Biochemist: The target is an NlpC/P60 domain-containing protein from Hyphomicrobiales: MSHWTNRYVGTPYHEFGHTFEGVHCWGLAVLVYAEELRITLPTYSGCYVSLEEQEQIAALVDGERRDPVWREVAGARTFDLVTFRRGRLETHIGIVVSPGLMLHVTADDQAKIEHYNTGKWQPRLTGTYRHVATTKRGGA

The starting design is a 94-residue minibinder: GEEEKKEMLRKALLELLRWFRIEMRKLAREFGLKMKDLEDEFEDFVYDKMWDMLESFYKEAKKIESEEELEKLLEKYKEKYRKWLREEIKKYKQ

Modelled complex:
Amino acid sequence: MSHWTNRYVGTPYHEFGHTFEGVHCWGLAVLVYAEELRITLPTYSGCYVSLEEQEQIAALVDGERRDPVWREVAGARTFDLVTFRRGRLETHIGIVVSPGLMLHVTADDQAKIEHYNTGKWQPRLTGTYRHVATTKRGGA
Amino acid sequence: GEEEKKEMLRKALLELLRWFRIEMRKLAREFGLKMKDLEDEFEDFVYDKMWDMLESFYKEAKKIESEEELEKLLEKYKEKYRKWLREEIKKYKQ
């Protein structure tokens, strides 16, 4: 069976990557959104840190809030982003495959599918976010 | 102007954040550790310290007007926290 995630699983970690040669966690989201949804996600001045890290930095400097294209949602749906913390910093994201299951990549690993509703990721979950452009496509 | 200053500060903070993540991974490898295998409590401790570093850097950096002085401040923070990271990872490995 050819699931859309099959082409991403096994993609190696690369600190600045957003291609099939290698991805960082946000770079994986950039790649998936471009390939599956034809949505161009920002690269944030060539710096591939998590969406939440970038928003925390923006809040520190400007008092600014989240990019308005992302809406927090209660129930996860395919292509939503889930965010996770380390200490006080939200440092990691995954792309929802189905409720409780994500596609993601971490340092020293490769892109893989992992449960986020159990194990080490469950207590670290900080939110679920939906891109406004996917509401029209997948929100029906 | 003020908007150019804010953008300069934002970029410096992002550079320091990215540097810390890369440096942590590099130093962990020097001690034979993989990031995915670190204990949760140790990771939380290190990332809390990283946030402290960013706040401290911002408080100093907002007083700086020149890119040259900002770059010097960046290098000062990198050297300080490289040493701190190395010692903490060394202690963790033991």

Structural biologist: All the structures and binding changes here are computed, not measured in the lab.

Biochemist: The first step is Leu14Gln/Tyr58Phe. In the binder's first helix, Leu14 rests against target Cys47, Gln54 and Ile57; in the second, Tyr58 meets target Leu60 and Val61. Would this be expected to raise or lower binding?

Structural biologist: Neither, most likely, so the starting design stays. Gln14 keeps target Cys47 and trades the other contacts for a hydrogen bond to Tyr48, perhaps an even exchange. Phe58 keeps both partners without the hydroxyl.

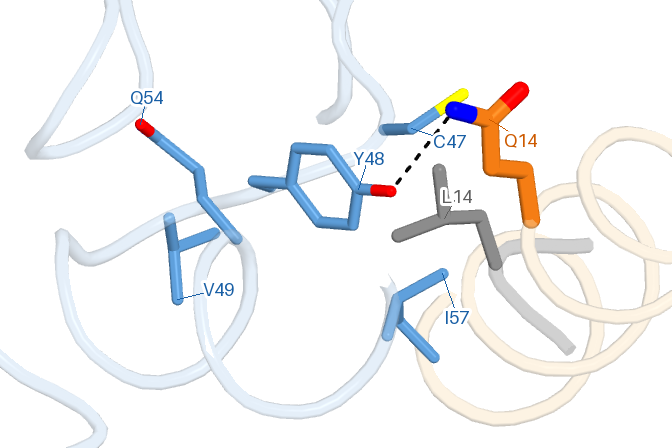
Leu14Gln near target Cys47, Tyr48 and Ile57, with the old side chain gray, the new one orange and target residues blue. Here and below, any dashes link polar atoms that lie close in one sampled model; the text counts only contacts that most of the models share.

Biochemist: Is Leu14Phe, at that same position, predicted to be a stronger binder?

Structural biologist: No, equivalent. The ring lies against target Cys47, Val49 and Ile57. This patch seems to accept extra bulk without rewarding it.

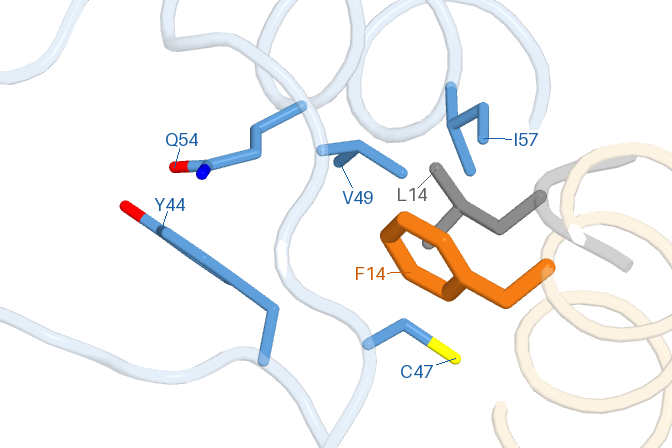
Leu14Phe with target Cys47, Val49, Gln54 and Ile57.

Biochemist: A turn along, binder Leu17 contacts target Val49 and Glu53. Does Leu17Met compromise predicted binding?

Structural biologist: No, it matches the starting design. Methionine keeps both contacts and reaches target Ile57, apparently doing much the same nonpolar job.

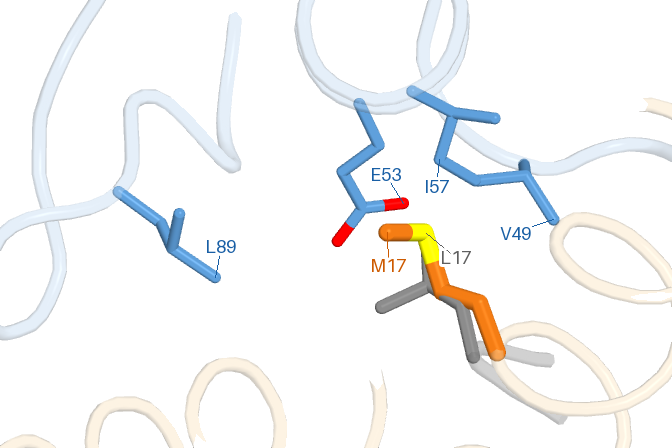
Leu17Met with target Val49, Glu53 and Ile57.

Biochemist: In the second helix, Asp44 hydrogen-bonds to the backbone of target Gly87 and forms a salt bridge with Arg124. Before I order Asp44Asn, is it expected to hurt?

Structural biologist: Yes, predicted binding suffers, and no reliable bound arrangement emerges. Asparagine is similar in size but neutral, so the charge probably matters in this arginine-rich region.

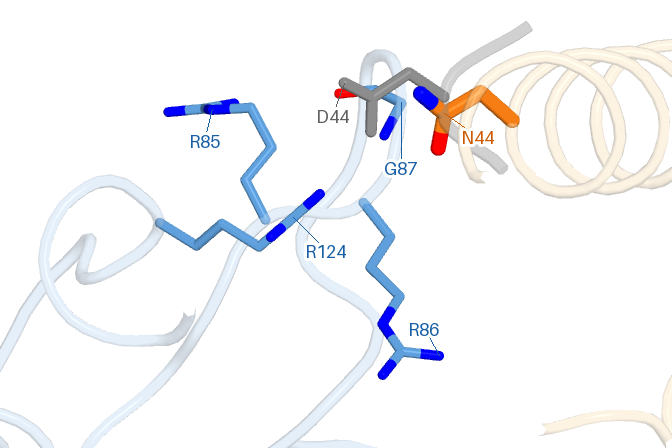
Asp44Asn with target Arg86, Gly87 and Arg124.

Biochemist: Binder Lys6 leans on target Val61, and binder Asp52 pairs with target Arg88. Would Lys6Leu/Asp52Glu be expected to raise or lower binding?

Structural biologist: Lower it, most likely. The complex is too uncertain to read contacts from. Losing a positive charge near target Asp62 could matter, as could lengthening the acid, but I can't separate them.

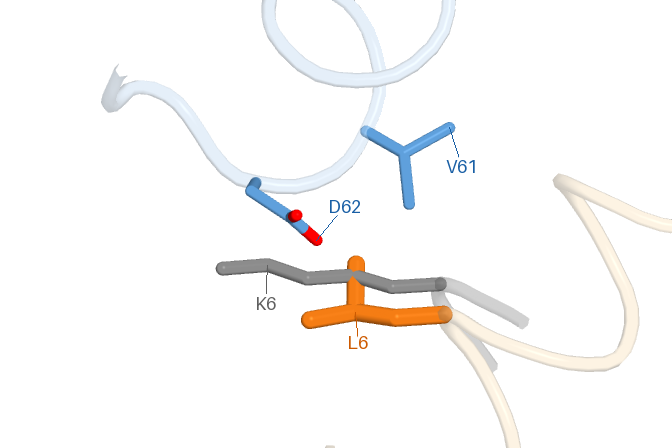
Lys6Leu beside target Val61 and Asp62.

Biochemist: Lys6Asp/Arg10Phe changes that lysine along with Arg10, which forms a salt bridge to target Asp62. Is it a stronger binder in the predictions?

Structural biologist: No, much weaker, with no dependable placement. Two positive charges vanish and a negative one arrives near target Asp62. Repulsion is plausible, though neither substitution can be blamed alone.

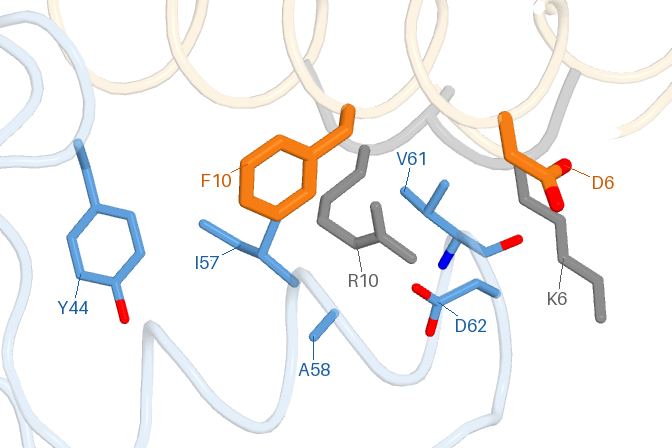
Lys6Asp/Arg10Phe with target Ile57, Ala58, Val61 and Asp62.

Biochemist: Met35, in the loop after the binder's first helix, sits against target Ala107 and Asp108, with a backbone hydrogen bond to the latter. Does Met35Lys compromise predicted binding?

Structural biologist: Yes, it does, and the binder's position becomes uncertain. Despite the neighboring aspartate, this spot may need nonpolar packing, and target Arg86 and Lys120 could repel a lysine.

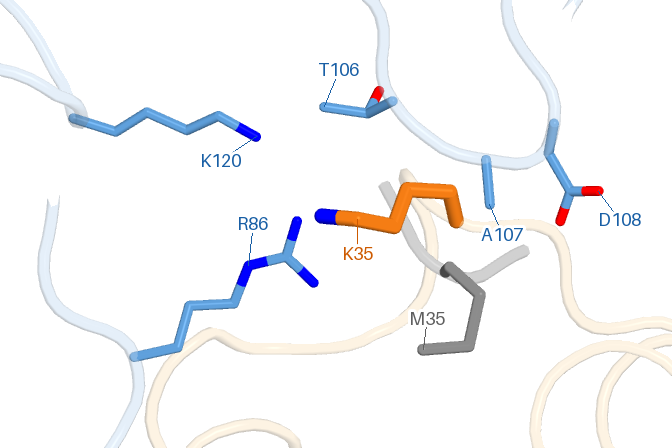
Met35Lys with target Arg86, Ala107, Asp108 and Lys120.

Biochemist: Back in the first helix, Ile22 touches target Glu15 and Phe16. Should I expect Ile22Met to hurt if I order it?

Structural biologist: No, it's predicted to be essentially neutral. Methionine keeps both contacts, presumably flexing to fit the same space.

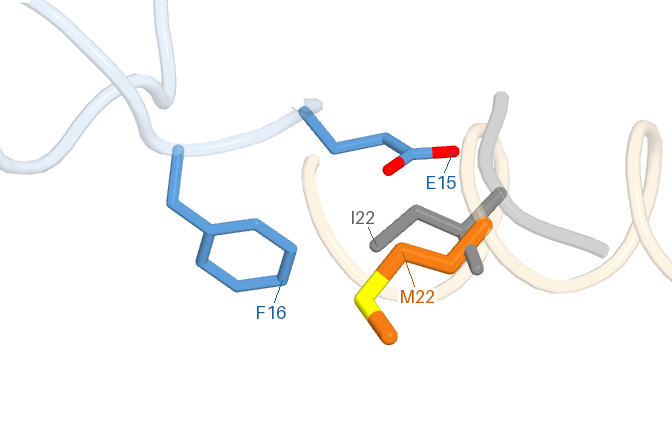
Ile22Met with target Glu15 and Phe16.

Biochemist: In the second helix, Trp51 lies against target Gln56 and Leu89, while Leu54 only grazes target Ile57 and Leu60. Which way would Trp51His/Leu54Lys be expected to move binding?

Structural biologist: Down, most likely, leaving no trustworthy model of the complex. A smaller ring and a new charge may both suit this hydrophobic patch poorly, but their effects are entangled.

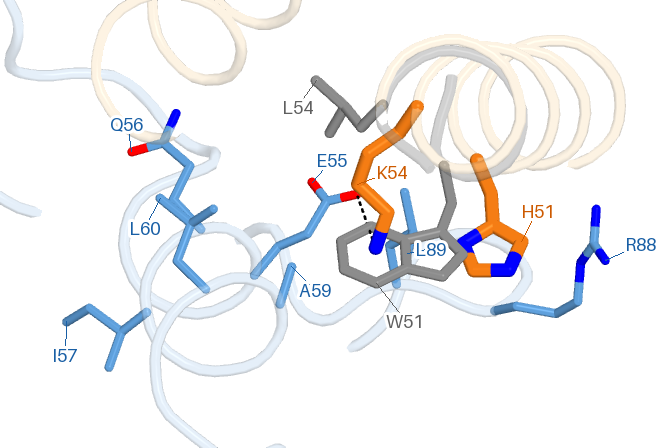
Trp51His/Leu54Lys with target Gln56, Ile57, Leu60 and Leu89.

Biochemist: Binder Glu7 has no consistent target contact, whereas Asp40 forms salt bridges with target Lys120 and Arg124. Is Glu7Arg/Asp40Gln predicted to bind more strongly?

Structural biologist: No, about equally, so we still have the starting design. Arg7 finds no steady partner, and Gln40 simply rests on target Arg124. Those salt bridges look dispensable, at least in this pairing.

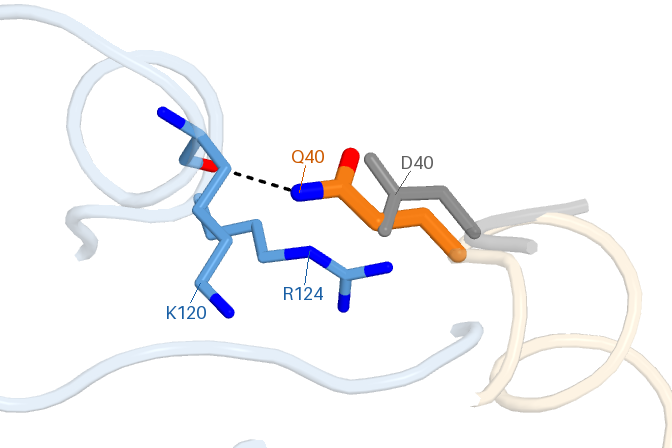
Asp40Gln with target Lys120 and Arg124.

Biochemist: Arg29, late in the first helix, makes a salt bridge with target Asp108. Does Arg29His compromise predicted binding?

Structural biologist: No, it's an improvement, and becomes the best design so far. His29 both hydrogen-bonds to target Asp108 and packs against it, and binder Trp51 gains contact with target Arg88. A compact ring may fit here better than a long, mobile arginine.

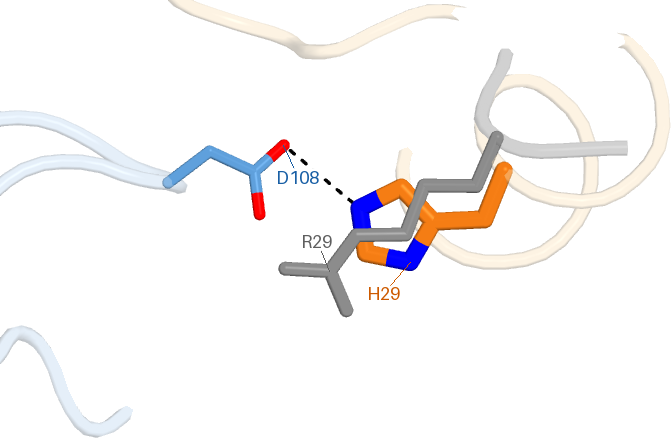
Arg29His beside target Asp108.

Biochemist: With His29 carried forward, take binder Glu43, which lies along target Arg86 in a salt bridge. Before Glu43Arg goes on the order sheet, is it expected to hurt?

Structural biologist: Yes, predicted binding suffers badly. Arg43 still touches target Arg86, so like charges now sit together, the probable cause. Farther off, binder Arg10 loses its salt bridge to target Asp62.

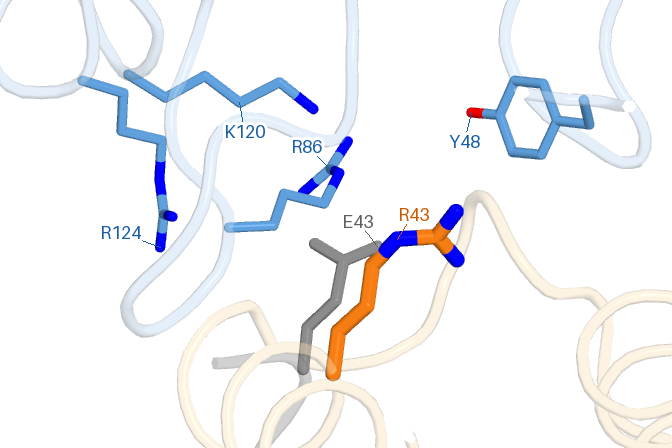
Glu43Arg with target Arg86, Lys120 and Arg124.

Biochemist: Binder Arg25 rests on target Tyr13 and pairs with Asp108. Would Arg25Lys be expected to raise or lower binding?

Structural biologist: Lower it, most likely. Lysine hardly reaches either partner. Charge alone seems insufficient; arginine's longer reach and flat guanidinium group probably let it engage both.

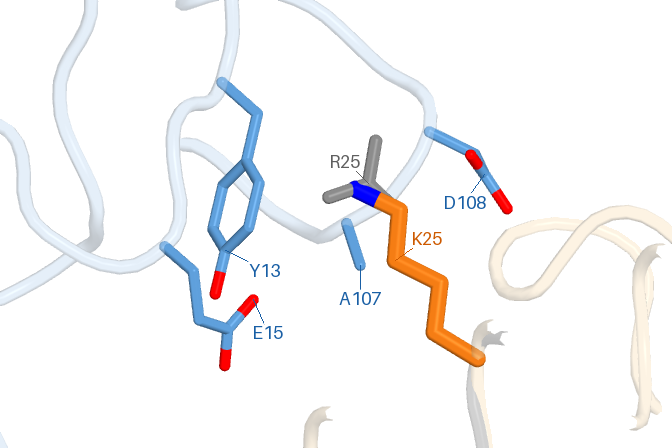
Arg25Lys with target Tyr13, Glu15 and Asp108.

Biochemist: Binder Arg21 has a salt bridge to target Glu53, and Tyr58 still covers target Leu60 and Val61. Is Arg21Lys/Tyr58Glu predicted to be stronger than the best design so far?

Structural biologist: Yes, stronger, and both substitutions are kept. Lys21 preserves the salt bridge and also packs against target Glu53, while Glu58 touches only Leu60. Binder Leu9 now meets target Val61, and binder Tyr47 and Met50 meet target Leu89. The helices may settle more snugly, but I can't credit either substitution alone.

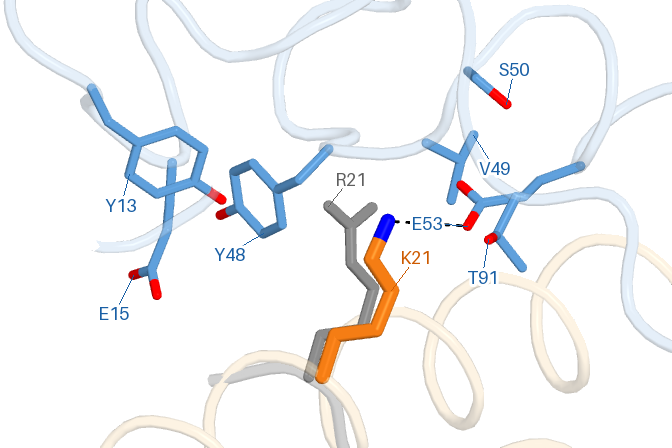
Arg21Lys with target Glu15, Tyr48 and Glu53.

Biochemist: In that design, binder Ile22 touches just target Phe16. Does Ile22Phe compromise predicted binding?

Structural biologist: Yes, severely. Phe22 loses target Phe16, meeting Glu15 instead and making a backbone hydrogen bond to Tyr48. Binder Lys21 also stops packing on target Glu53. Since methionine is tolerated, the rigid, bulky ring may be the problem.

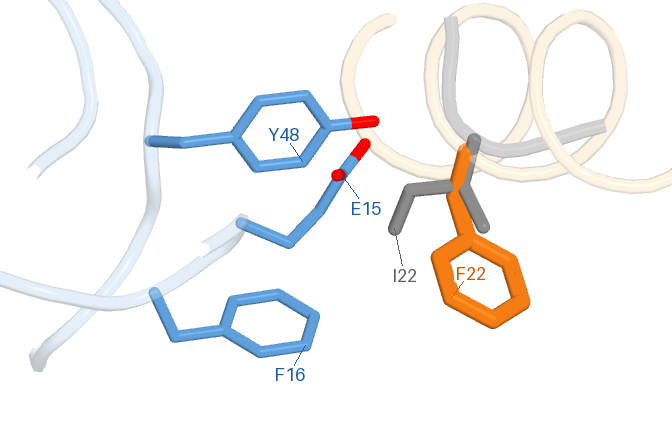
Ile22Phe with target Glu15, Phe16 and Tyr48.

Biochemist: Suppose I order Lys21Gln, changing the lysine paired with target Glu53. Is that expected to hurt?

Structural biologist: No, it looks essentially neutral, and Lys21 stays. Glutamine hydrogen-bonds to target Glu53, suggesting that a polar partner is enough without a charge.

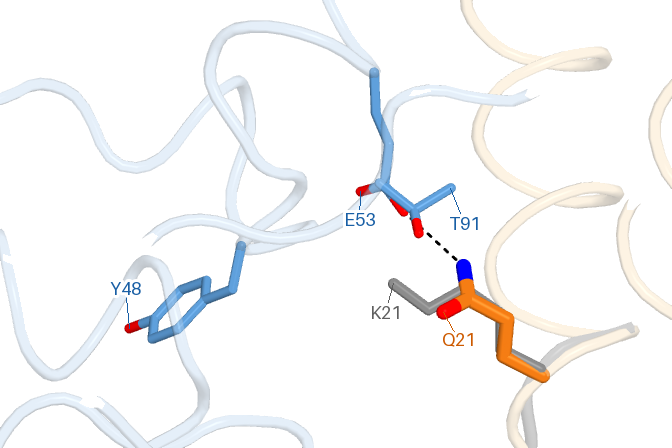
Lys21Gln with target Tyr48, Glu53 and Thr91.

Biochemist: Binder Arg18 now lies against target Tyr48. Would Arg18Gln be expected to raise or lower binding?

Structural biologist: Neither, most likely, so Arg18 remains. Gln18 touches target Phe16, Cys47 and Tyr48 and hydrogen-bonds to the Tyr48 backbone. Binder Trp51 loses target Arg88, which might offset those gains.

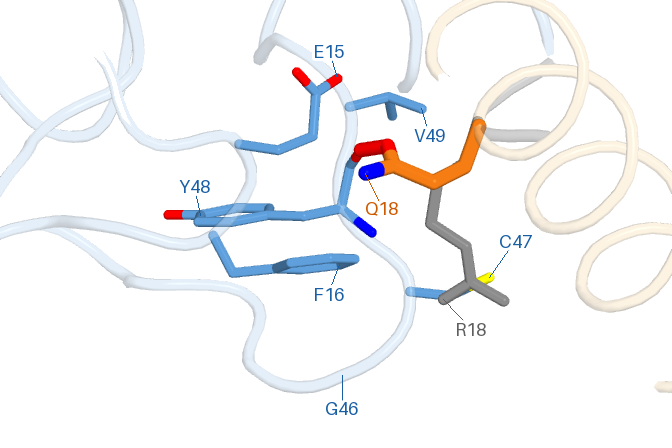
Arg18Gln with target Phe16, Cys47 and Tyr48.

Biochemist: In the binder's loop, Lys34 packs against target Asp108. Is Lys34Leu predicted to be a stronger binder?

Structural biologist: Yes, stronger, making it the best design so far. Leu34 keeps that contact, and binder Arg10 picks up target Ala58. The lysine has no salt bridge to lose, and leucine might steady the loop, but the contacts don't really explain the gain.

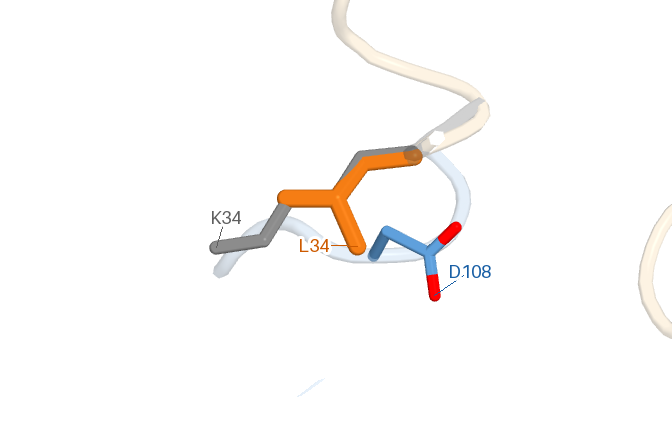
Lys34Leu beside target Asp108.

Biochemist: Which design comes out best overall?

Structural biologist: The one carrying Arg21Lys/Arg29His/Lys34Leu/Tyr58Glu. It is predicted to bind far better than the start, with a confidently modelled interface.

Its sequence is: GEEEKKEMLRKALLELLRWFKIEMRKLAHEFGLLMKDLEDEFEDFVYDKMWDMLESFEKEAKKIESEEELEKLLEKYKEKYRKWLREEIKKYKQ

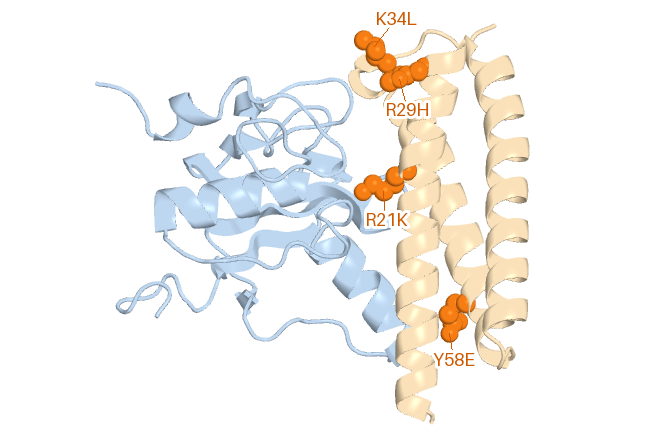
The final complex, with the target pale blue, the binder pale orange and side chains that differ from the start as orange spheres.

Biochemist: So what does this target want from a binder?

Structural biologist: The predictions favor acids facing its basic patch. Binder Glu43 pairs with target Arg86 and Arg124, and binder Asp44 with target Arg124; reversing the first or neutralizing the second sets a design back. Binder Asp48 and Asp52 pair with target Arg88, though neither is changed alone.

Around target Asp108, they favor arginine at binder position 25, histidine at 29, leucine at 34 and methionine at 35. Target Glu53 accepts lysine or glutamine at binder position 21.

Nonpolar contacts carry much of the rest: binder Leu13 and Leu14 against target Ile57, binder Tyr47, Met50 and Trp51 against target Leu89, and a medium-sized aliphatic residue at binder position 22 against target Phe16. Binder positions 14, 17 and 18 appear forgiving.

The predictions argue against lysine at binder positions 25 or 35 and phenylalanine at 22. On the weaker evidence of paired substitutions, they also discourage removing the positive charges at 6 and 10, or making 51 and 54 more polar.